Biochemist: The target is L-2-amino-thiazoline-4-carboxylic acid hydrolase from Chloroflexota.

Target sequence: MSRIGERRRRLALRFPFAKAVEKFRSVCLKRDDYDPATTFVWGQMMAMGVLRILEAVEKRFGADGQEVCRRAINDLGREVFLDMAADVDIPADLSGIEVASLIASWINEVLYASIEEPFIRSEDEAGFHILYCPHQDVYRPFDCRVQRYFVEGIMQAARELWGERGKFDAFFHYSIPQGHDTCLFEMKTGRGETDAWRQYSEELQRRALERIKHGKREKGWWR

Starting minibinder: MTRQQKRVFEYIIRKAKENGLSKEYVEEIKRLIKELLEKDSGDDIQKLFIFYLAKLLLLEIFDIASGKKSSEEFNDVSDLIEKYLKSS

Here is the predicted structure of the unmutated complex.
């Protein structure tokens, strides 16, 4: 085993519920009668359930209710990522942007089951295009806020685990539900003082809260 | 084939080549992808399942590249795709 191969292994996240995941891979995926669409349907149903609860809270309590839900989802993202990263040992010779790119890849690879193409633009900038998202045909643009809140919690966990090396600013530029060919997510090394998620989320939040106040919900393919 | 499907599958093939998978394995990946697309009825659930299989294939390529799995080991994802292709 080369030192590079050993480093890659130490950088790999473990899946939450590792024993269940191993059993699923070894037993369920090899069954003649298993249909992975069942797992997809359950995932979509849970995501829509969360969105329906979030929307109901937002309709009743406005922005204050949304903030309560945001913090709850943040806490889940933080807790899950701390568990997943428990055995990770990031080598000291990785640059800040390499760490940020690695964390972004982990988030997408494990938590969203998305297909993404990562890039590093410079020593200070990295990101990824999401080429496919399982939610892309069900979510409206504002529904992506659930994933953004989850990612906020993951970024908090990264700062707790790795201090300055876990600090970066995040920028969400556009998404497939908005009509674009991909989602574009970028990260920059920084002090974590800029909350680009908040600025983007506030405008979308304002627009969506007006729609919720007036009782409108756009149709999705699942209806 | 949609623009999205083309982008995703071209990415998978590129990553297989960049990570040193054999020419024979890359051609097998191309064959499986072609058959998946030919089976695609346009149904929304079937399209989503095709992308699920594509994700699993990409993850296997990365497992081989990282040394977790040799290129000569059993390819669970390839077998799953073959099983799907045989179903009605």
């Amino acid at each position: 085993m080369s030192r590079i191969g050993e480093r890659r292994r130490r950088l790999a996240l473990r899946f939450p519920f590792a024993k269940a995941v191993e059993k699923f891979r070894s037993v369920c995926l090899k069954r003649d009668d298993y249909d992975p669409a069942t797992t997809f349907v359950w995932g979509q149903m849970m995501a829509m359930g969360v969105l329906r609860i979030l929307e109901a809270v937002e309709k009743r309590f406005g922005a204050d209710g949304q903030e309560v839900c945001r913090r709850a989802i943040n806490d889940l993202g933080r807790e899950v990522f701390l568990d997943m990263a428990a055995d990770v040992d990031i080598p000291a010779d990785l640059s800040g942007i390499e760490v940020a790119s690695l964390i972004a890849s982990w988030i997408n690879e494990v938590l969203y089951a998305s297909i993404e193409e990562p890039f590093i633009r410079s020593e200070d900038e990295a990101g990824f295009h999401i080429l496919y998202c399982p939610h892309q045909d069900v979510y409206r643009p504002f529904d992506c806020r659930v994933q953004r809140y989850f990612v906020e919690g993951i970024m908090q966990a990264a700062r707790e685990l790795w201090g300055e090396r876990g600090k970066f600013d995040a920028f969400f530029h556009y998404s497939i539900p908005q009509g674009h060919d991909t989602c574009l997510f970028e990260m920059k090394t920084g002090r974590g003082e800029t909350d680009a998620w908040r600025q983007y989320s506030e405008e979308l939040q304002r627009r969506a809260l007006e729609r919720i106040k007036h009782g409108k919900r756009e149709k999705g393919w699942w209806r | 084939m949609t623009r999205q499907q083309k982008r995703v599958f071209e990415y998978i093939i590129r990553k297989a080549k960049e990570n040193g998978l054999s020419k024979e394995y890359v051609e097998e990946i191309k064959r499986l992808i072609k058959e998946l697309l030919e089976k695609d009825s346009g149904d929304d659930i079937q399209k989503l399942f095709i992308f699920y299989l594509a994700k699993l294939l990409l993850l296997e390529i990365f497992d081989i590249a990282s040394g977790k799995k040799s290129s000569e080991e059993f390819n669970d994802v390839s077998d799953l795709i073959e099983k799907y292709l045989k179903s009605s």

Structural biologist: Every structure and binding verdict here comes from prediction, not measurement.

Biochemist: Binder Asp44, in a loop, just grazes target Trp221. If we introduce Asp44→Met, should we expect the binder to improve?

Structural biologist: No, expect no meaningful change. Methionine finds no lasting partner, so its hydrophobic side chain probably has nothing to bury against. The starting design remains our reference.

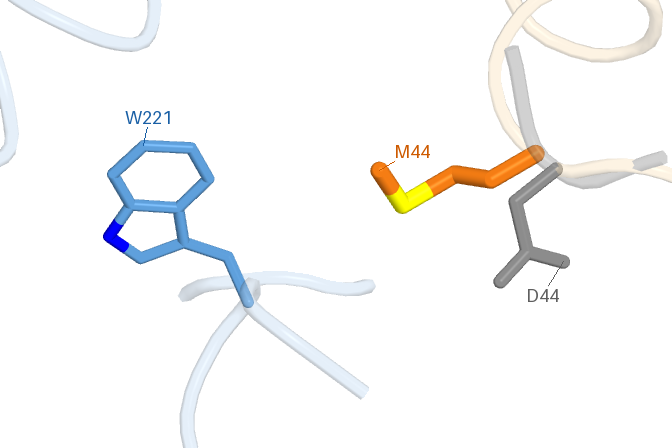
Asp44→Met near target Trp221, with the old side chain gray, the new one orange and target residues blue. In every panel, a dashed line is a polar contact in that particular model; the text goes by what most predictions agree on, which may be fewer bonds.

Biochemist: In binder helix 3, Leu48 rests on target Trp221. Binder Lys55 lies against target Ala113, Ser114 and Ile115, hydrogen-bonds to the Ser114 backbone and pairs with Glu116. With Leu48→Gly/Lys55→Val, is binding predicted to drop?

Structural biologist: Yes, it's predicted to drop sharply, and the binder can no longer be placed reliably. Valine cannot make lysine's polar bonds, while glycine removes packing and may loosen the helix. Either could be responsible.

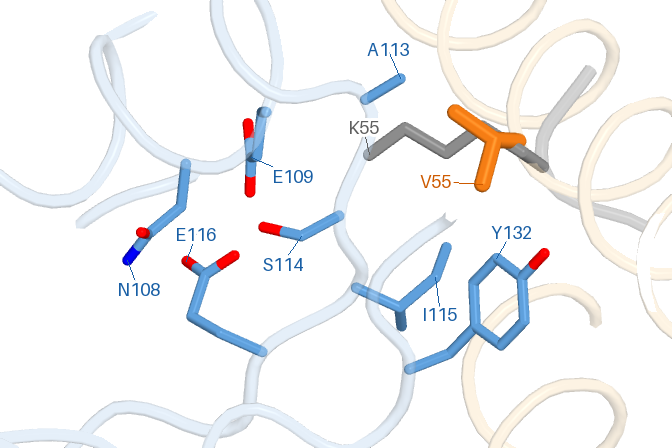
Lys55→Val, with target residues including Ala113, Ser114, Ile115 and Glu116.

Biochemist: Beside that same Leu48, binder Phe49 sits against target Pro36. Does binding get worse or better with Leu48→Pro/Phe49→Tyr?

Structural biologist: Better, by prediction, and this becomes the reference. Pro48 meets target Phe40, Tyr49 keeps the Pro36 contact, and binder Lys47 gains a salt bridge to target Asp137. The contacts with Trp221 disappear. This part of the helix may settle into a better fit, though this variant can't separate the substitutions.

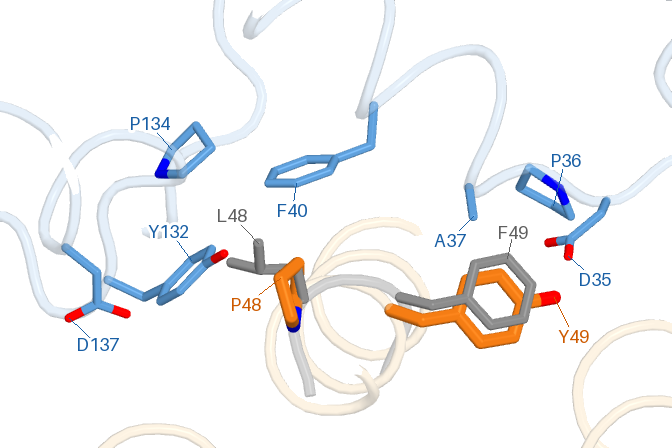
Leu48→Pro/Phe49→Tyr, with target residues including Pro36, Phe40 and Asp137.

Biochemist: Lys15, in binder helix 1, has no stable partner on the target. With Lys15→Glu, does the binder become less sticky?

Structural biologist: No, it's predicted to become stickier, so Glu15 joins the reference. It only brushes target Ile4, while binder Arg7 switches its salt bridge from target Asp181 to Glu117. The benefit may come indirectly, through the helix's altered charge balance.

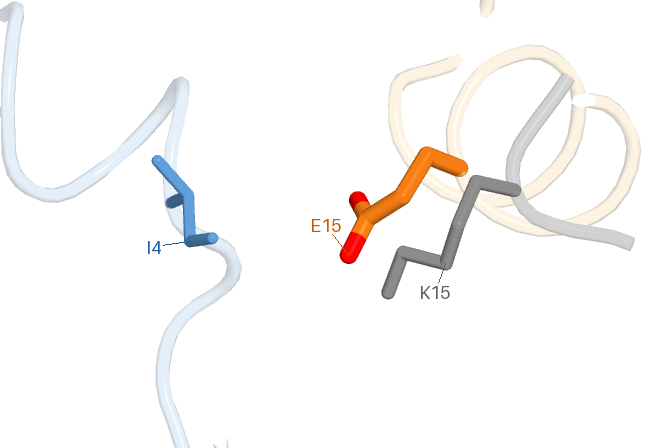
Lys15→Glu near target Ile4.

Biochemist: Ala65, in binder helix 3, hydrogen-bonds through its backbone to target Arg9. What is the expected binding consequence of Ala65→Ser?

Structural biologist: Decline. That bond is lost, and serine only skims target Arg3, Gly5 and Glu6. A new backbone hydrogen bond from binder Asn19 to target Arg3 apparently doesn't compensate. Serine favors helices less than alanine does, which may shift the local backbone.

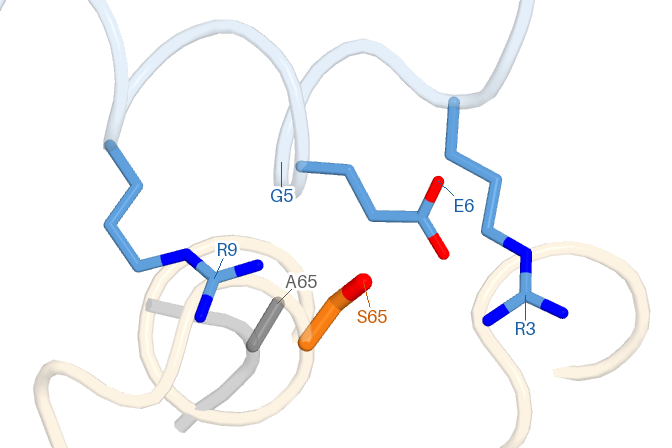
Ala65→Ser with target Arg3, Gly5, Glu6 and Arg9.

Biochemist: Tyr11, in binder helix 1, lies across target Glu116, Glu117 and Leu131 and bonds to the Glu116 backbone. Binder Lys55 now bonds to the backbones of target Asn108, Tyr112 and Ser114, and still pairs with Glu116. Which way does Tyr11→Lys/Lys55→Gln shift affinity?

Structural biologist: Downward; predicted affinity falls a long way. Lys11 keeps the backbone bond and pairs with target Glu117, but offers no ring. Gln55 trades lysine's polar network for a bond to the backbone of target Glu109. Losing the aromatic face, the charge at 55, or both probably outweighs the new contacts.

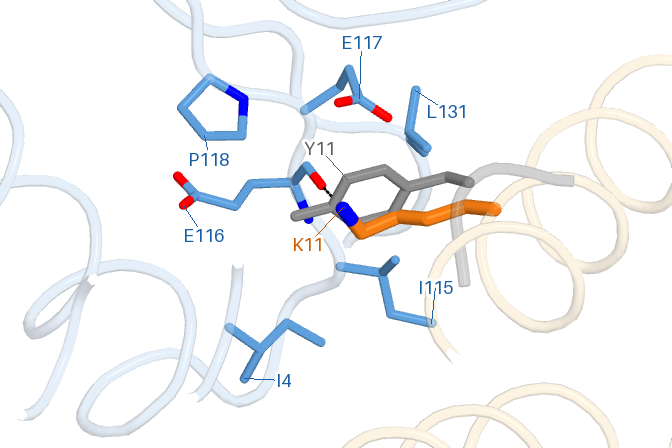
Tyr11→Lys, with target residues including Ile115, Glu116, Glu117 and Leu131.

Biochemist: In the reference, the binder's loop residue Asp44 makes no lasting target contact. Should we expect Asp44→Lys to improve things?

Structural biologist: Yes, improvement is expected, and this becomes the reference. Lys44 has no steady partner either, but binder Tyr11, Ile45 and Lys55 gain contacts with target Ile115, Val41 and Ala113, respectively. Methionine makes little difference in the starting design, so adding positive charge may matter more than removing the acid, perhaps through longer-range electrostatics.

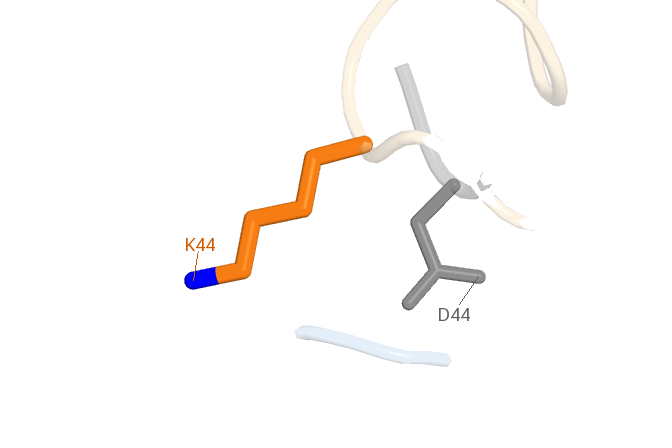
Asp44→Lys, with the old binder laid onto the new pose and no target residue close enough to draw.

Biochemist: Lys83, in binder helix 4, lightly touches target Asp32. Assume we introduce Lys83→Gln. Is binding predicted to drop?

Structural biologist: No, it's predicted to stay level, and the reference keeps lysine. Glutamine makes no persistent contact, suggesting that the brush with Asp32 contributes little.

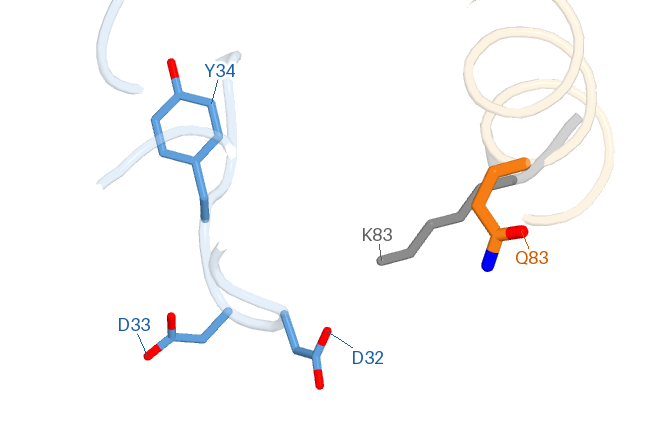
Lys83→Gln near target Asp32, Asp33 and Tyr34.

Biochemist: Leu80, in the same binder helix, has no regular contact with the target. Is binding worse or better with Leu80→Val?

Structural biologist: Most likely neither, the prediction says, so Leu80 stays. Valine doesn't engage the target either, and a smaller hydrophobic residue seems tolerated here.

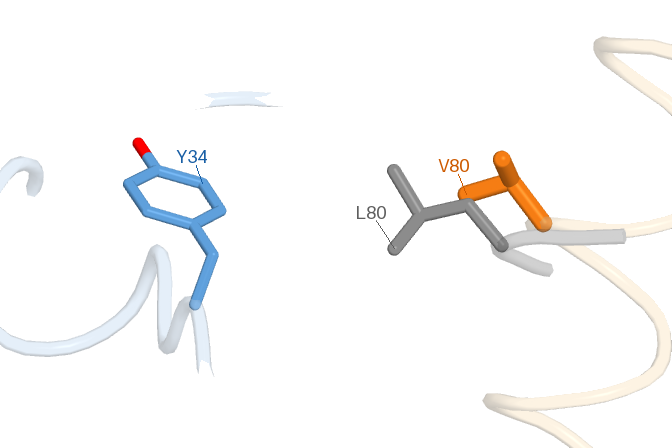
Leu80→Val near target Tyr34.

Biochemist: Arg7, in binder helix 1, forms a salt bridge with target Glu117. Does Arg7→Leu make the binder less sticky?

Structural biologist: Yes, less sticky, as modelled. Leucine makes only glancing contact with target Leu131, Asp181 and Thr182. This acidic neighborhood probably suits a long, positive side chain better.

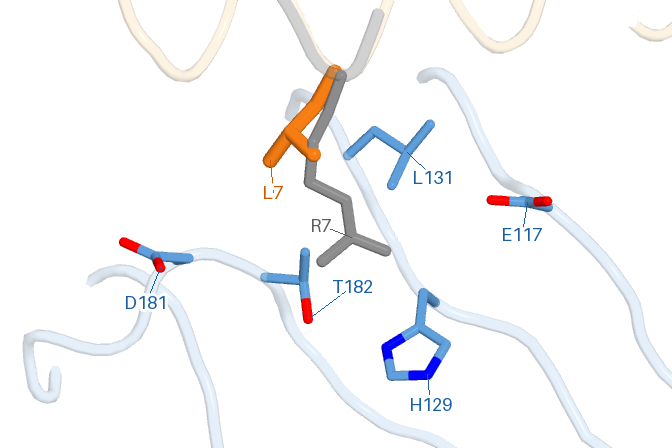
Arg7→Leu with target Glu117, His129, Leu131, Asp181 and Thr182.

Biochemist: In binder helix 3, Leu58 grazes target Ile115, and Ala65 has its backbone bond to target Arg9. Give me a verdict on the predicted effect of Leu58→Met/Ala65→Tyr.

Structural biologist: Decline. Met58 still only grazes Ile115, while Tyr65 leans on target Gly5 and Glu6 and loses the Arg9 bond. Serine loses it too, which points toward position 65, although methionine could share the blame.

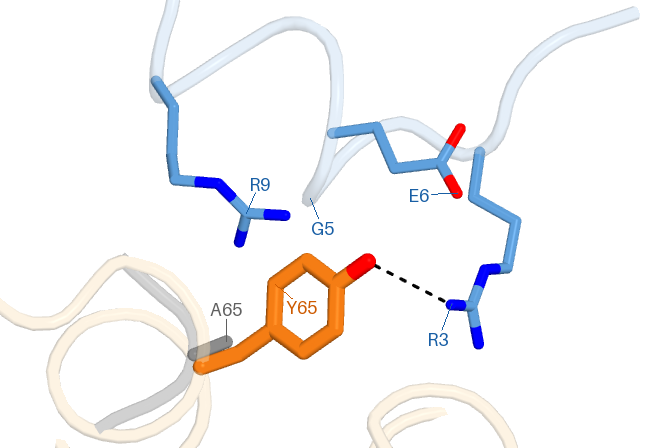
Ala65→Tyr with target Arg3, Gly5, Glu6 and Arg9.

Biochemist: Lys47, in binder helix 3, lies along target Tyr132 and pairs with Asp137. In which direction does Lys47→Tyr move affinity?

Structural biologist: Downward; affinity is expected to drop. Tyrosine gives up both interactions and scarcely reaches target Gln136. Lysine seems to fit because its hydrocarbon stem can rest on the ring while its charged tip meets the acid.

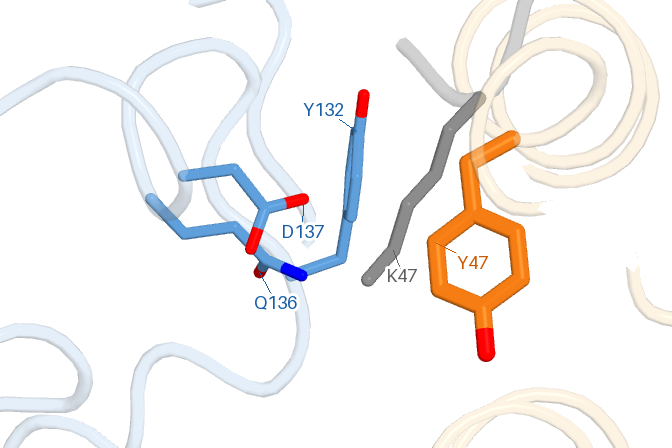
Lys47→Tyr with target Tyr132, Gln136 and Asp137.

Biochemist: Binder Tyr11 now covers target Ile115, Glu116, Glu117 and Leu131, retaining its backbone bond, while binder Lys83 brushes target Asp32. Should we expect improvement from Tyr11→Leu/Lys83→Tyr?

Structural biologist: No, expect a large decline. Leu11 touches only Glu117 and Leu131 and cannot make the hydrogen bond, and Tyr83 finds no stable partner. Since position 83 tolerates glutamine, I suspect the loss of Tyr11, but that substitution isn't isolated.

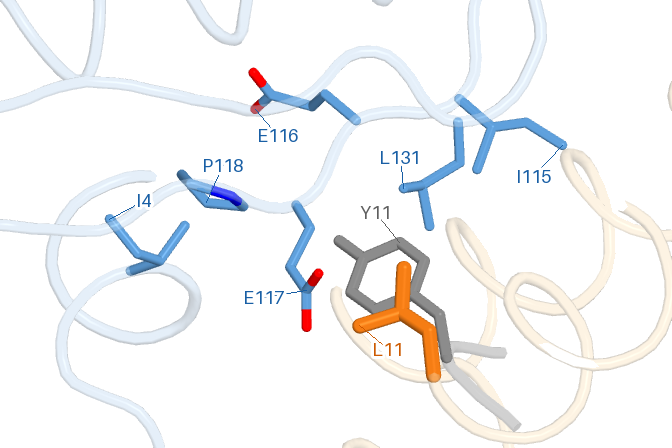
Tyr11→Leu, with target residues including Ile115, Glu116, Glu117 and Leu131.

Biochemist: Binder Pro48 now nestles against target Phe40 and Pro134. Suppose we introduce Pro48→Val. Is binding predicted to drop?

Structural biologist: Yes, it's predicted to drop. Valine keeps Phe40 but loses Pro134, and binder Lys47 comes off target Tyr132. Proline's compact ring and constrained backbone may position this part of helix 3 better.

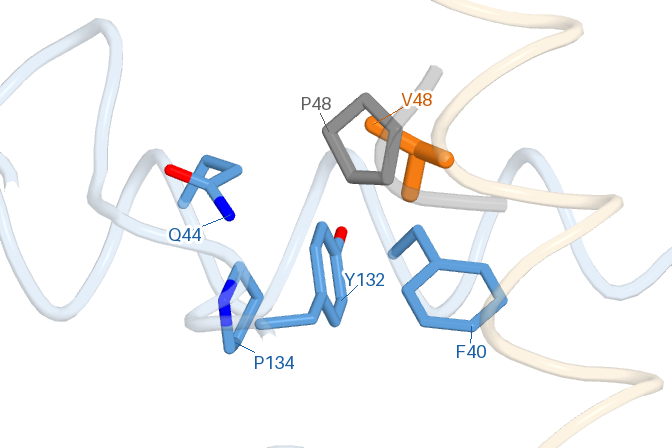
Pro48→Val with target Phe40, Gln44, Tyr132 and Pro134.

Biochemist: Its binder neighbor Tyr49 rests on target Pro36. Does binding get worse or better with Tyr49→Phe?

Structural biologist: Worse, according to the prediction. Phenylalanine still meets Pro36, but binder Ile45 loses target Val41, and binder Lys68 comes near the similarly charged target Arg8. The hydroxyl appears to help, though its direct contacts don't explain why.

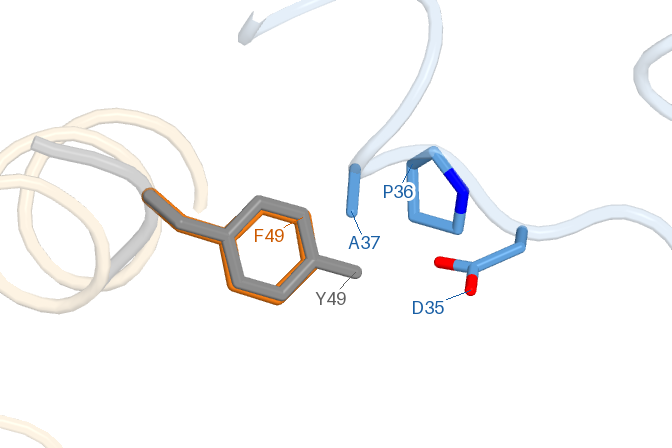
Tyr49→Phe with target Asp35, Pro36 and Ala37.

Biochemist: Which design comes out best overall?

Structural biologist: The one carrying Lys15→Glu/Asp44→Lys/Leu48→Pro/Phe49→Tyr. Its predicted binding is far better than the starting design's, and its interface is modelled with confidence.

Its sequence: MTRQQKRVFEYIIREAKENGLSKEYVEEIKRLIKELLEKDSGDKIQKPYIFYLAKLLLLEIFDIASGKKSSEEFNDVSDLIEKYLKSS

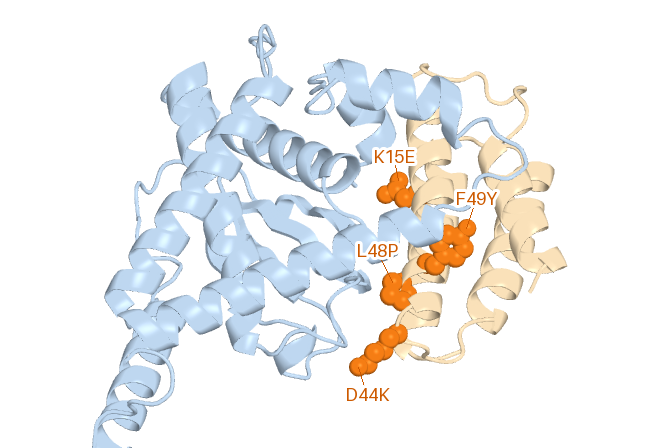
The whole final complex, with the target pale blue, the binder pale orange and side chains that differ from the start as orange spheres.

Biochemist: So what does this target want from a binder?

Structural biologist: The predictions favor binder helices 1 and 3 gripping the target strands around Ile115, Glu116, Glu117 and Leu131. Tyrosine at binder position 11 supplies broad packing and a hydrogen bond, and lysine at 55 engages the target's backbone and Glu116. Every large decline involves replacing at least one of them, though always in a paired substitution. Long, positive side chains are also favored at binder positions 7 and 47, facing target Glu117 and Asp137.

Near target Phe40 and Pro36, the preference is for binder Pro48 and Tyr49, while alanine at 65 preserves the backbone bond to target Arg9. Binder Glu15 and Lys44 seem to help indirectly, and positions 80 and 83 tolerate valine and glutamine. The predictions argue against removing the ring at 11, neutralizing the salt-bridging residues or enlarging Ala65, even when the replacement makes new contacts of its own.